# A minibinder interface on a PPC domain protein

The target is a PPC domain-containing protein from Synergistota, and the sequence used here may represent one domain of it. The binding site spans several strands and their neighbouring loops, mixing hydrophobic side chains with charges of both signs. The binder is a helical protein of 74 residues.

Target sequence: MSAERVSSAPGTISATVLGRIAPGEDLFAAVREICTRHGIRSGHIATMIGSLRSADVVCVTPDPETPGRAVYLEPLRMEGCIELITVAGIIGEDDRGELSVHLHGVLAGSDMKPVAGHLADRGENRVLATAEVVINGFSGAEFVRSFDEETGFVLFKVRPAGP

Starting binder sequence: MSSYAAYVRKYEPLMRLVGEIALEKGMSESEAYSLFSELAREEGVPDYELLFNYVLRMIKHGEKAFDDAMKKYD

The predicted pose of the binder on its target:
Amino acid sequence: MSAERVSSAPGTISATVLGRIAPGEDLFAAVREICTRHGIRSGHIATMIGSLRSADVVCVTPDPETPGRAVYLEPLRMEGCIELITVAGIIGEDDRGELSVHLHGVLAGSDMKPVAGHLADRGENRVLATAEVVINGFSGAEFVRSFDEETGFVLFKVRPAGP
Amino acid sequence: MSSYAAYVRKYEPLMRLVGEIALEKGMSESEAYSLFSELAREEGVPDYELLFNYVLRMIKHGEKAFDDAMKKYD
């Protein structure tokens, strides 16, 4: 067994980018566009707030067919006027070097009841009025997204990176 | 039919193809994911990581388990 059941790598913030996302734009597409424009290949969402007209929210549930593993539940589609209260996000590269964006959100519809979970990257997390975002890029360490045989999920791994 | 059901049904052939190849060739789950992700990107599948669960079901539990899972979306 690896001694690193909790792995880490030290890094520094190399860039901070402020962004605004216009009505109709998908959050994942917008984050990828901002990161590409400003050369961010590993980073996080420091904050994101706004309103959405639609969202795709998903959680996991135990896999009845494979003890010890979980599977994704069917996404919950939200529509209407939705407050985007917060987004937590991790940005890295996948095994082919393409940006991979992983967002979790806390959302509230017109009933003012919060819904929280993983956002599905299916183009349906779309801005109603605005979403303002702060993205920090990293140097010295990076997130790399790949398949994890222990869990059966595609996950971010952490490793040292060059300057 | 729900939006998610339509999405799963649309990409069922890709998931089945990869699962059957993985079983035939004795692929590891990691090898199957590499193949699945390559083909899914070429086809433009959105959020294909969500769909890989079904490929894993076939690899671990056989084609019948996959077929049973797909019936939820008929």
């Amino acid at each position: 067994m690896s001694a690193e059941r909790v792995s880490s790598a030290p890094g520094t913030i190399s860039a901070t980018v402020l962004g605004r996302i216009a009505p109709g734009e998908d959050l994942f597409a917008a984050v990828r566009e901002i990161c590409t424009r400003h050369g961010i290949r590993s980073g996080h969402i420091a904050t994101m707030i706004g309103s959405l007209r639609s969202a795709d929210v998903v959680c996991v549930t135990p896999d009845p067919e494979t003890p010890g593993r979980a599977v994704y539940l069917e996404p919950l589609r939200m529509e209407g006027c939705i407050e985007l209260i917060t987004v937590a996000g991790i940005i890295g590269e996948d095994d082919r070097g393409e940006l991979s964006v992983h967002l979790h959100g806390v959302l509230a519809g017109s009933d003012m009841k919060p819904v929280a979970g993983h956002l599905a990257d299916r183009g349906e997390n779309r801005v109603l009025a605005t979403a303002e975002v702060v993205i920090n890029g990293f140097s010295g360490a990076e997130f790399v997204r790949s398949f994890d045989e222990e869990t059966g999920f595609v996950l971010f791994k952490v490793r040292p990176a060059g300057p | 039919m729900s939006s998610y059901a339509a999405y799963v049904r649309k990409y069922e052939p890709l998931m089945r193809l990869v699962g059957e190849i993985a079983l035939e060739k004795g692929m590891s789950e990691s090898e199957a994911y590499s193949l699945f992700s390559e083909l899914a990107r070429e086809e433009g599948v959105p959020d294909y990581e969500l769909l890989f669960n079904y490929v894993l079901r076939m690899i671990k539990h056989g084609e019948k388990a996959f077929d049973d899972a797909m019936k939820k979306y008929d």

All structures and binding outcomes described here come from computation, not measurement. Each trial makes its replacements in the parent sequence, meaning the best design up to that point, and is judged against it.

## The second helix and its neighbours

In trial 1, the interaction made by the S2T and E29K variant is predicted to lose strength against the parent sequence. Near the binder's N-terminus, threonine keeps the hydrogen bond that Ser2 makes to target Glu74. In the second helix, Lys29 lies against target Phe147 and Glu149 but cannot reproduce the salt bridge from Glu29 to target Arg69. Contacts from binder Ser30, Asn53 and His61 also lapse. The charge reversal is the likelier cause, although it is not tested alone.

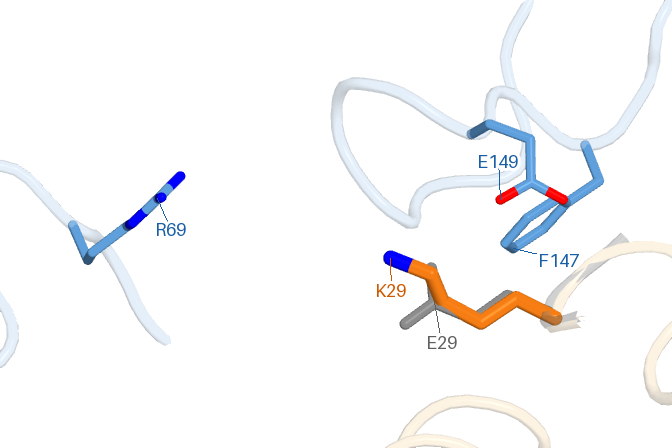
The E29K replacement near target Arg69, Phe147 and Glu149, with the old side chain in gray, the new one in orange and target residues in blue. These views use one predicted model apiece and draw its polar contacts as dashes; some don't hold up in repeat predictions, and the text doesn't count them.

Trial 2 combines E29Q and Y33W, and the predicted binding outlook is strongly negative. The variant cannot be placed reliably on the target, so only the old contacts offer clues. Glutamine removes the charge that pairs with target Arg69, while tryptophan may be too bulky for the space binder Tyr33 fills against target Phe147 and Val154.

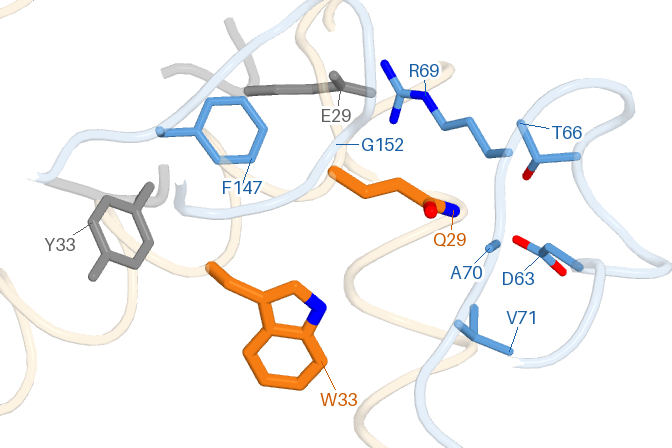
E29Q and Y33W laid onto the parent's pose, near target Arg69, Val71 and Phe147.

Trial 3 introduces Y7R and R41V, and the modelled hold on the target is far looser, with no dependable bound structure. Tyr7, in the binder's first helix, rests against target Arg122, where another arginine could be repelled. Arg41, in the second helix, forms salt bridges with target Asp94 and Asp95, which valine cannot make.

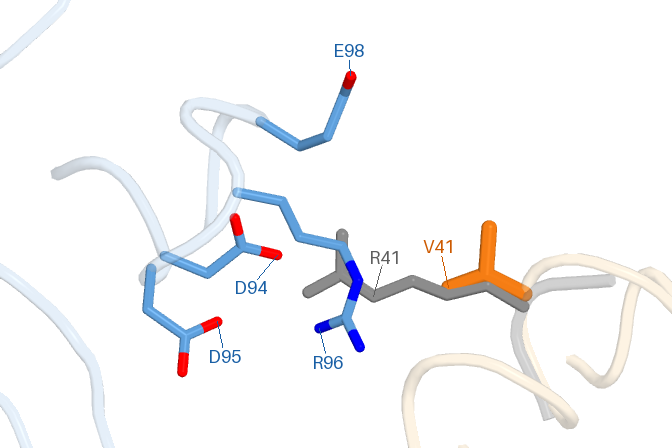
R41V beside target Asp94, Asp95, Arg96 and Glu98.

Trial 4 evaluates R41L with L56D, and the result is predicted to be a looser binder than the parent sequence. Leu41 still touches target Arg96 but gives up both salt bridges. In the third helix, Asp56 trades leucine's nonpolar contact with target Phe147 and Gly152 for a salt bridge to target Arg69. That pairing and a new hydrogen bond from binder Ser37 to target Arg96 apparently fail to cover the losses.

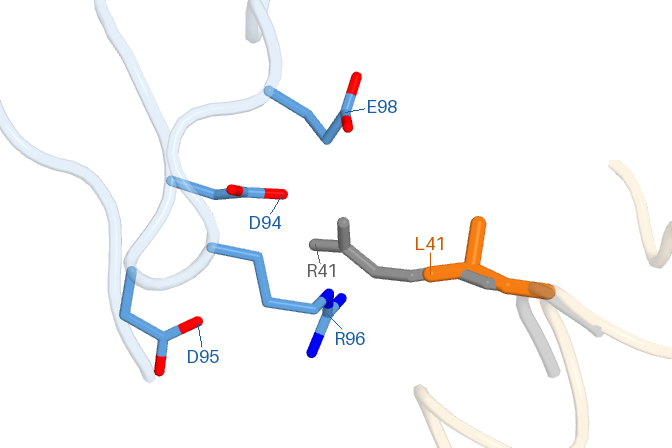
R41L with the target's Asp94, Asp95, Arg96 and Glu98.

The binder bearing S30T and K60I, in trial 5, is expected to stick to the target better than the parent sequence. Thr30, in the second helix, retains serine's hydrogen bond and close contact with target Glu149 and adds a backbone hydrogen bond to it. Ile60, in the third helix, only grazes target Thr66 and Arg69. The extra bond is a plausible source of the gain, but neither replacement is isolated. Both are carried forward.

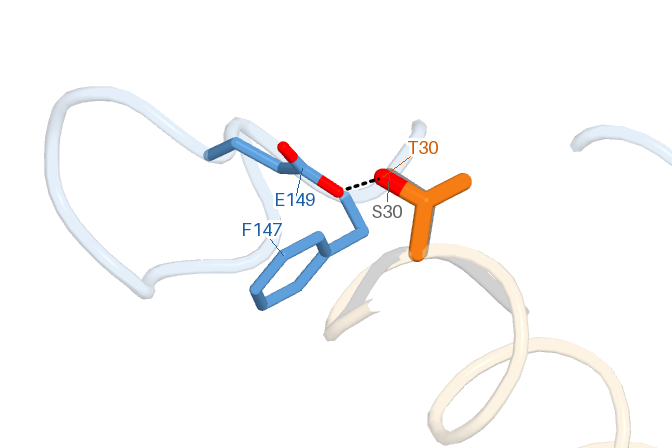
S30T next to target Phe147 and Glu149.

In trial 6, the interaction made by the T30K and R57K variant is predicted to lose much of its strength, and its binding arrangement is uncertain. Lysine at binder position 30 might seem a good partner for target Glu149, but it is long and lacks threonine's hydroxyl, so the close hydrogen bonding may not survive. At position 57 in the third helix, lysine conserves the charge that pairs arginine with target Glu65, making it the milder change.

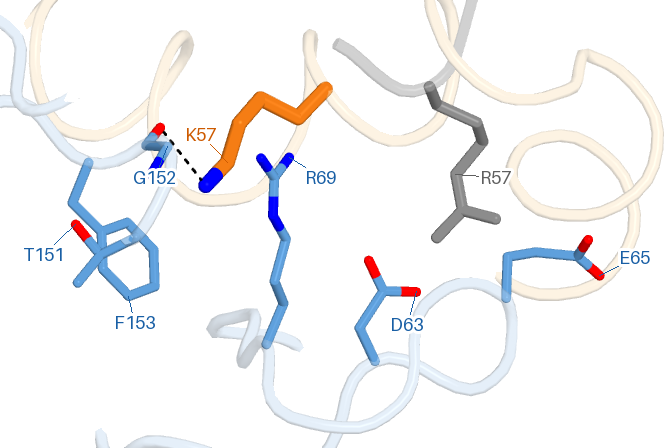
R57K near target Asp63, Glu65 and Arg69.

For R41K with F52M, in trial 7, the predicted binding outlook is neutral, and the parent sequence stays. Lys41 keeps the salt bridge to target Asp94 and adds one to Glu98, though it no longer rests against Arg96. In the third helix, Met52 only brushes target Phe147, which phenylalanine contacts more fully. Both replacements may be tolerated, or a gain at one may offset a loss at the other.

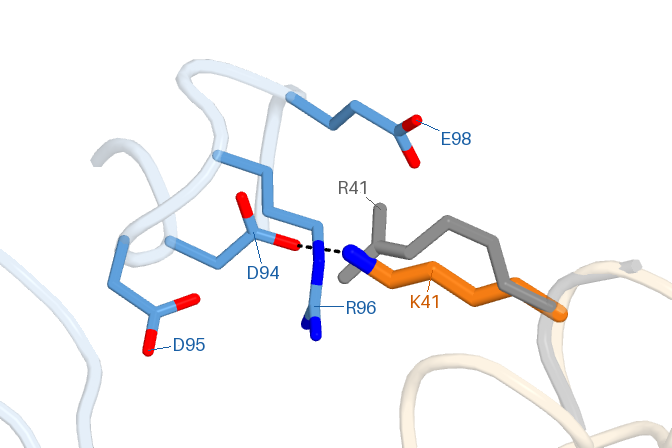
R41K among target Asp94, Asp95, Arg96 and Glu98.

## The first and third helices

Trial 8 makes Y4D and E49Q, and the computed hold on the target is much looser. Binder Tyr4 lies against target Glu74 and Pro75. Aspartate keeps those contacts and gains a salt bridge to target Arg122, but brings a like charge close to Glu74. In the third helix, Gln49 stays against target Val154 while losing glutamate's salt bridge to Arg145. Either the repulsion or the broken pair could outweigh the new bridge.

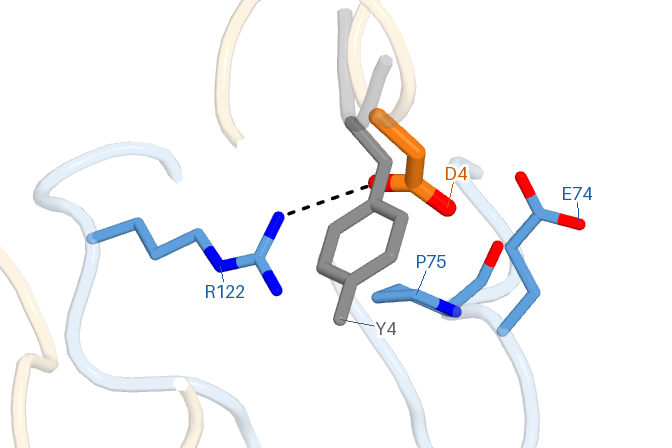
Y4D beside target Glu74, Pro75 and Arg122.

Trial 9 evaluates Y4R with D47P, giving a far looser predicted binder with no reliable placement. Arginine at binder position 4 could complement target Glu74, but it removes the aromatic ring and may approach target Arg122. Asp47, in the loop before the binder's third helix, hydrogen-bonds to the backbone of target Asp121, partly through its own backbone. Proline has neither a backbone amide hydrogen nor a polar side chain and would probably disrupt this arrangement.

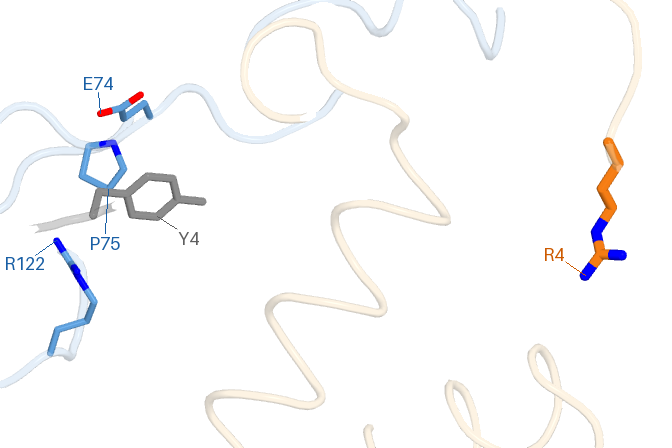
Y4R laid onto the parent's pose, with target Glu74, Pro75 and Arg122.

The binder bearing S3A and F52Y, in trial 10, is expected to stick far worse than the parent sequence, and its position on the target is unresolved. Alanine cannot make the hydrogen bond from binder Ser3 to target Arg77. Tyrosine adds a hydroxyl to the ring that meets target Phe147, perhaps crowding a spot where flexible methionine seems acceptable.

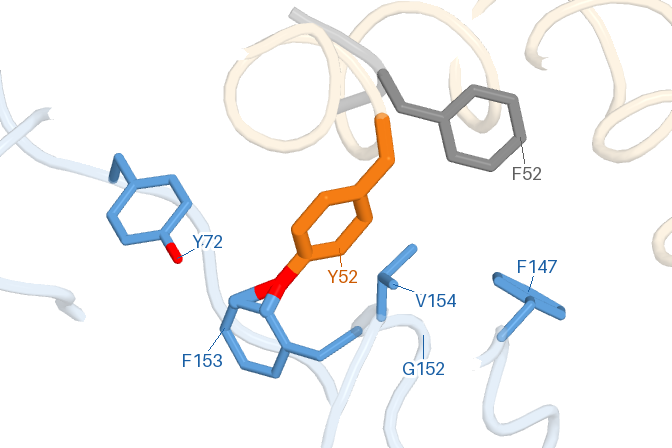
F52Y near target Tyr72, Phe147 and Val154.

In trial 11, the interaction made by the E49K and L50E variant is predicted to weaken greatly. Binder Lys49 loses the salt bridge to target Arg145 and pairs with target Asp94 instead. Glu50 still touches target Tyr72, but puts a charge where leucine offers a nonpolar surface to the ring. Binder Asp47 also loses a hydrogen bond to the backbone of target Asp121. As in trial 8, a salt bridge formed elsewhere does not rescue the design.

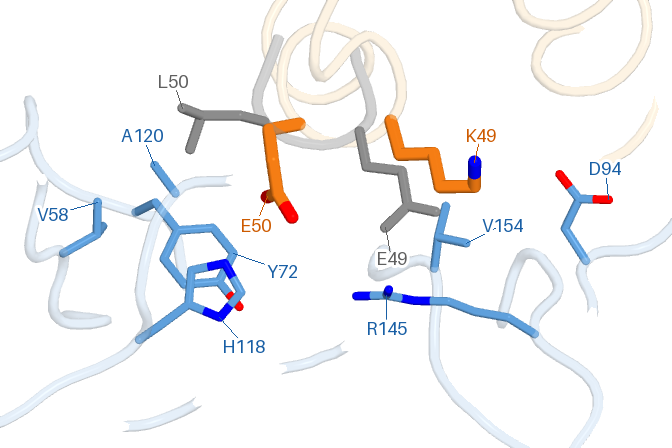
E49K and L50E with target Tyr72, Asp94, Arg145 and Val154.

Trial 12 combines N53Q and R57K in the third helix, and the predicted binding outlook is positive. Binder Asn53 touches target Val71, whereas the longer glutamine lies against target Tyr72 and hydrogen-bonds to its backbone. Lys57 preserves the salt bridge to target Glu65, and binder Asp47 gains contact with target Ala120. The reach of glutamine is the likelier benefit, and the tolerance of Lys57 here points to T30K as the problem in trial 6. Both replacements enter the parent sequence.

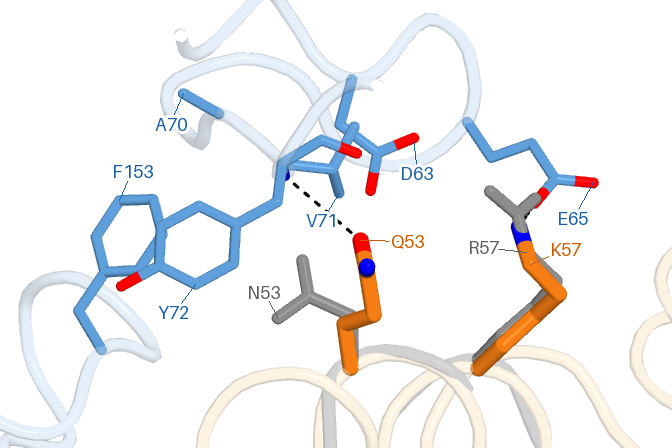
N53Q and R57K alongside target Glu65, Val71 and Tyr72.

Trial 13 introduces S3E and E24A in the first helix, and the modelled hold on the target is tighter. Binder Glu3 turns serine's hydrogen bond with target Arg77 into salt bridges with both Arg77 and Arg122. Binder Pro46 and Asp47 also settle against Arg122. Position 24 has no steady target contact before or after, so charge matching at position 3 is the more natural explanation, though not a proven one. Both replacements are retained.

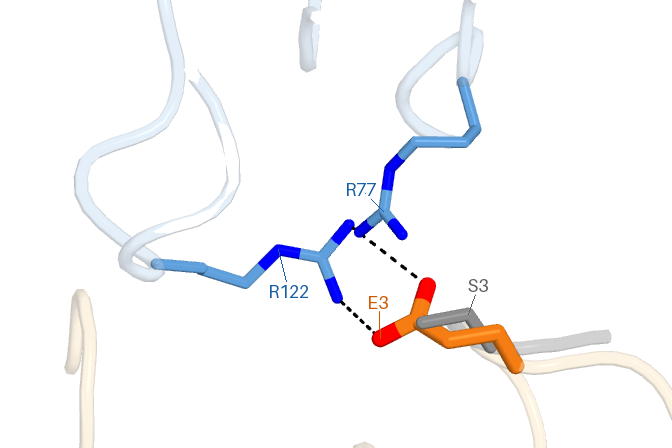
S3E with the target's Arg77 and Arg122.

## Around the target's Arg96 and Phe147

Trial 14 evaluates S34R with E38D, and the result is predicted to be a far looser binder, without a trustworthy bound structure. Both positions lie in the binder's second helix and only skim target Arg96, so the old contacts explain little. A large, positive side chain at position 34 could crowd or repel that arginine.

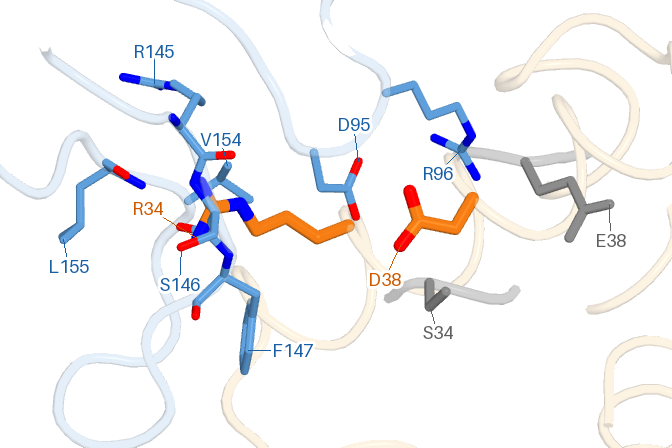
S34R and E38D laid onto the parent's pose, near target Asp95, Arg96 and Arg145.

The binder bearing S2T and E38D, in trial 15, is expected to stick about as well as the parent sequence and is not adopted. Binder Asp38 forms a salt bridge with target Arg96, Thr2 remains at the fringe of target Glu74, and binder Asp47 loses contact with target Ala120. Since this pair is tolerated, suspicion falls more heavily on E29K in trial 1 and S34R in trial 14.

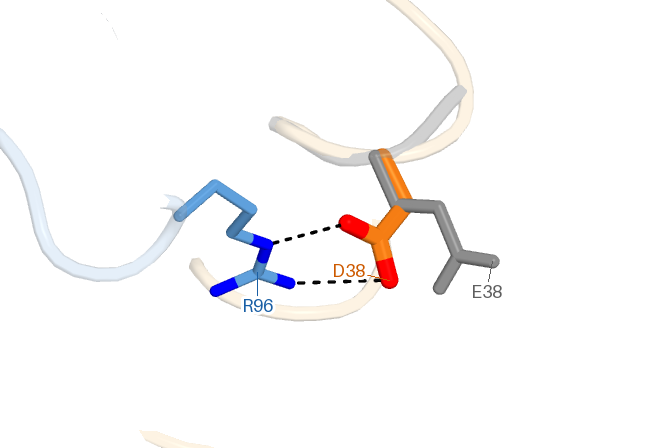
E38D beside target Arg96.

In trial 16, the interaction made by the E29R and E49H variant is predicted to lose considerable strength. Binder Arg29 gains a salt bridge to target Glu149 but sits near the like charge of Arg69, its position's former partner. His49 touches target Arg145 and Val154 without glutamate's salt bridge, and binder His61 loses its hydrogen bond to the backbone of target Glu65. The outcome fits a preference for acids at binder positions 29 and 49.

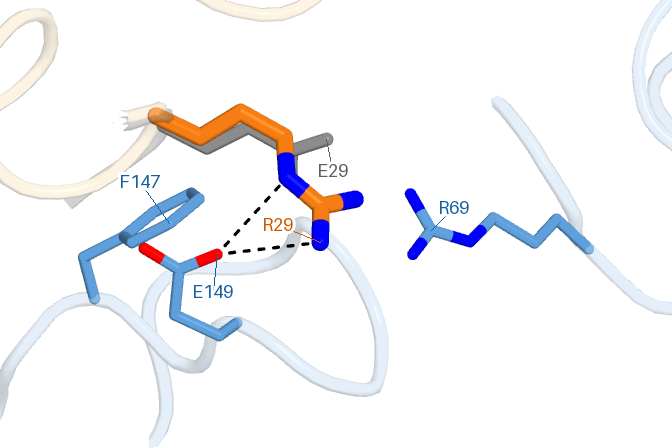
E29R with target Arg69, Phe147 and Glu149.

For D47N with L56D, in trial 17, the predicted binding outlook is strongly negative, and no reliable complex emerges. Asparagine could in principle keep the hydrogen bonds to target Asp121, but it removes a negative charge next to target Arg122. Aspartate at binder position 56 again takes away the hydrophobic partner of target Phe147 and Gly152.

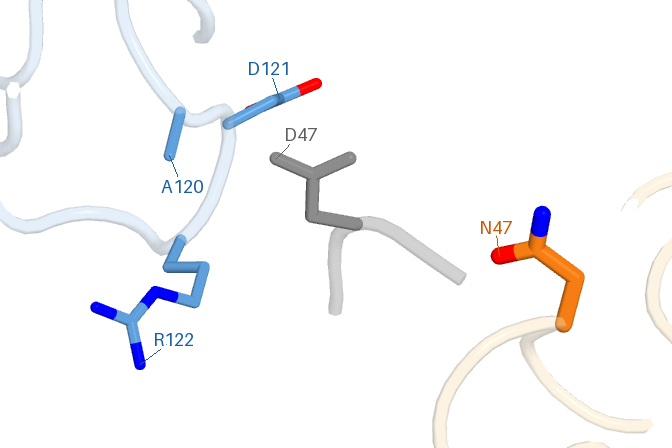
D47N laid onto the parent's pose, beside target Ala120, Asp121 and Arg122.

Trial 18 makes R41Q and L56Y, and the computed hold on the target is far looser, with the placement left uncertain. Neutral glutamine cannot form the salt bridges that binder Arg41 now makes with target Asp94 and Glu98. Tyrosine may be too large for leucine's place against target Phe147 and Gly152.

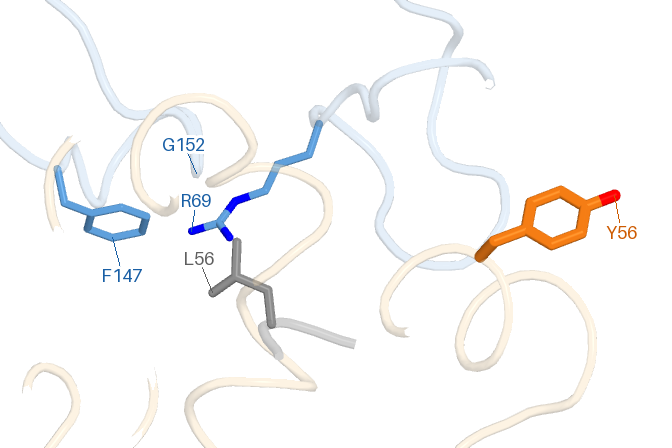
L56Y laid onto the parent's pose, near target Arg69, Phe147 and Gly152.

## The interface as a whole

The best design is the one from trial 13, carrying S3E, E24A, S30T, N53Q, R57K and K60I. It is predicted to bind far better than the starting design, through a confidently modelled interface.

Final binder sequence: MSEYAAYVRKYEPLMRLVGEIALAKGMSETEAYSLFSELAREEGVPDYELLFQYVLKMIIHGEKAFDDAMKKYD

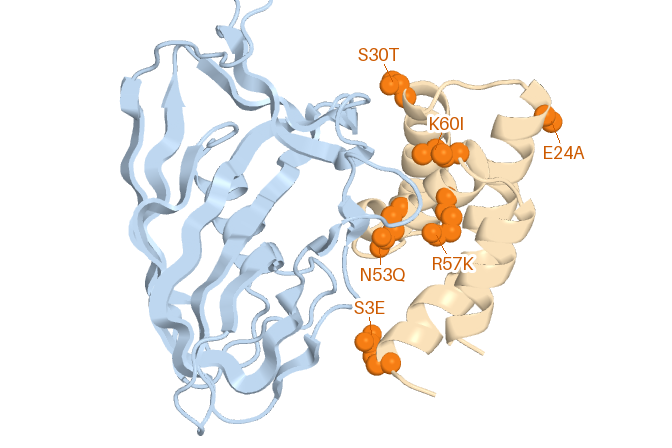
The final complex, with the target in pale blue, the binder in pale orange and side chains that differ from the start as orange spheres.

Because the replacements come in pairs, the preferences of individual positions are inferences. The predictions favor a hydrophobic centre, with binder Tyr33, Phe52 and Leu56 covering target Phe147, Leu50 against Tyr72, and Tyr4 and Tyr7 against Pro75 and Arg122 respectively. Around it they favor matched charges: acids at binder position 3 for target Arg77 and Arg122, at 29 for Arg69 and at 49 for Arg145, and arginine or lysine at 41 for the Asp94 region and at 57 for Glu65. They also favor precise hydrogen bonding, from binder Thr30 to target Glu149, and from Asp47 and Gln53 to the backbones of target Asp121 and Tyr72.

The predictions argue against neutralising or reversing the charges at binder positions 29, 41, 47 and 49, enlarging the side chains around target Phe147, putting charges in place of the hydrophobic contacts, and placing long basic residues at binder positions 30 or 34. In these models, a new salt bridge does not compensate for breaking an established one.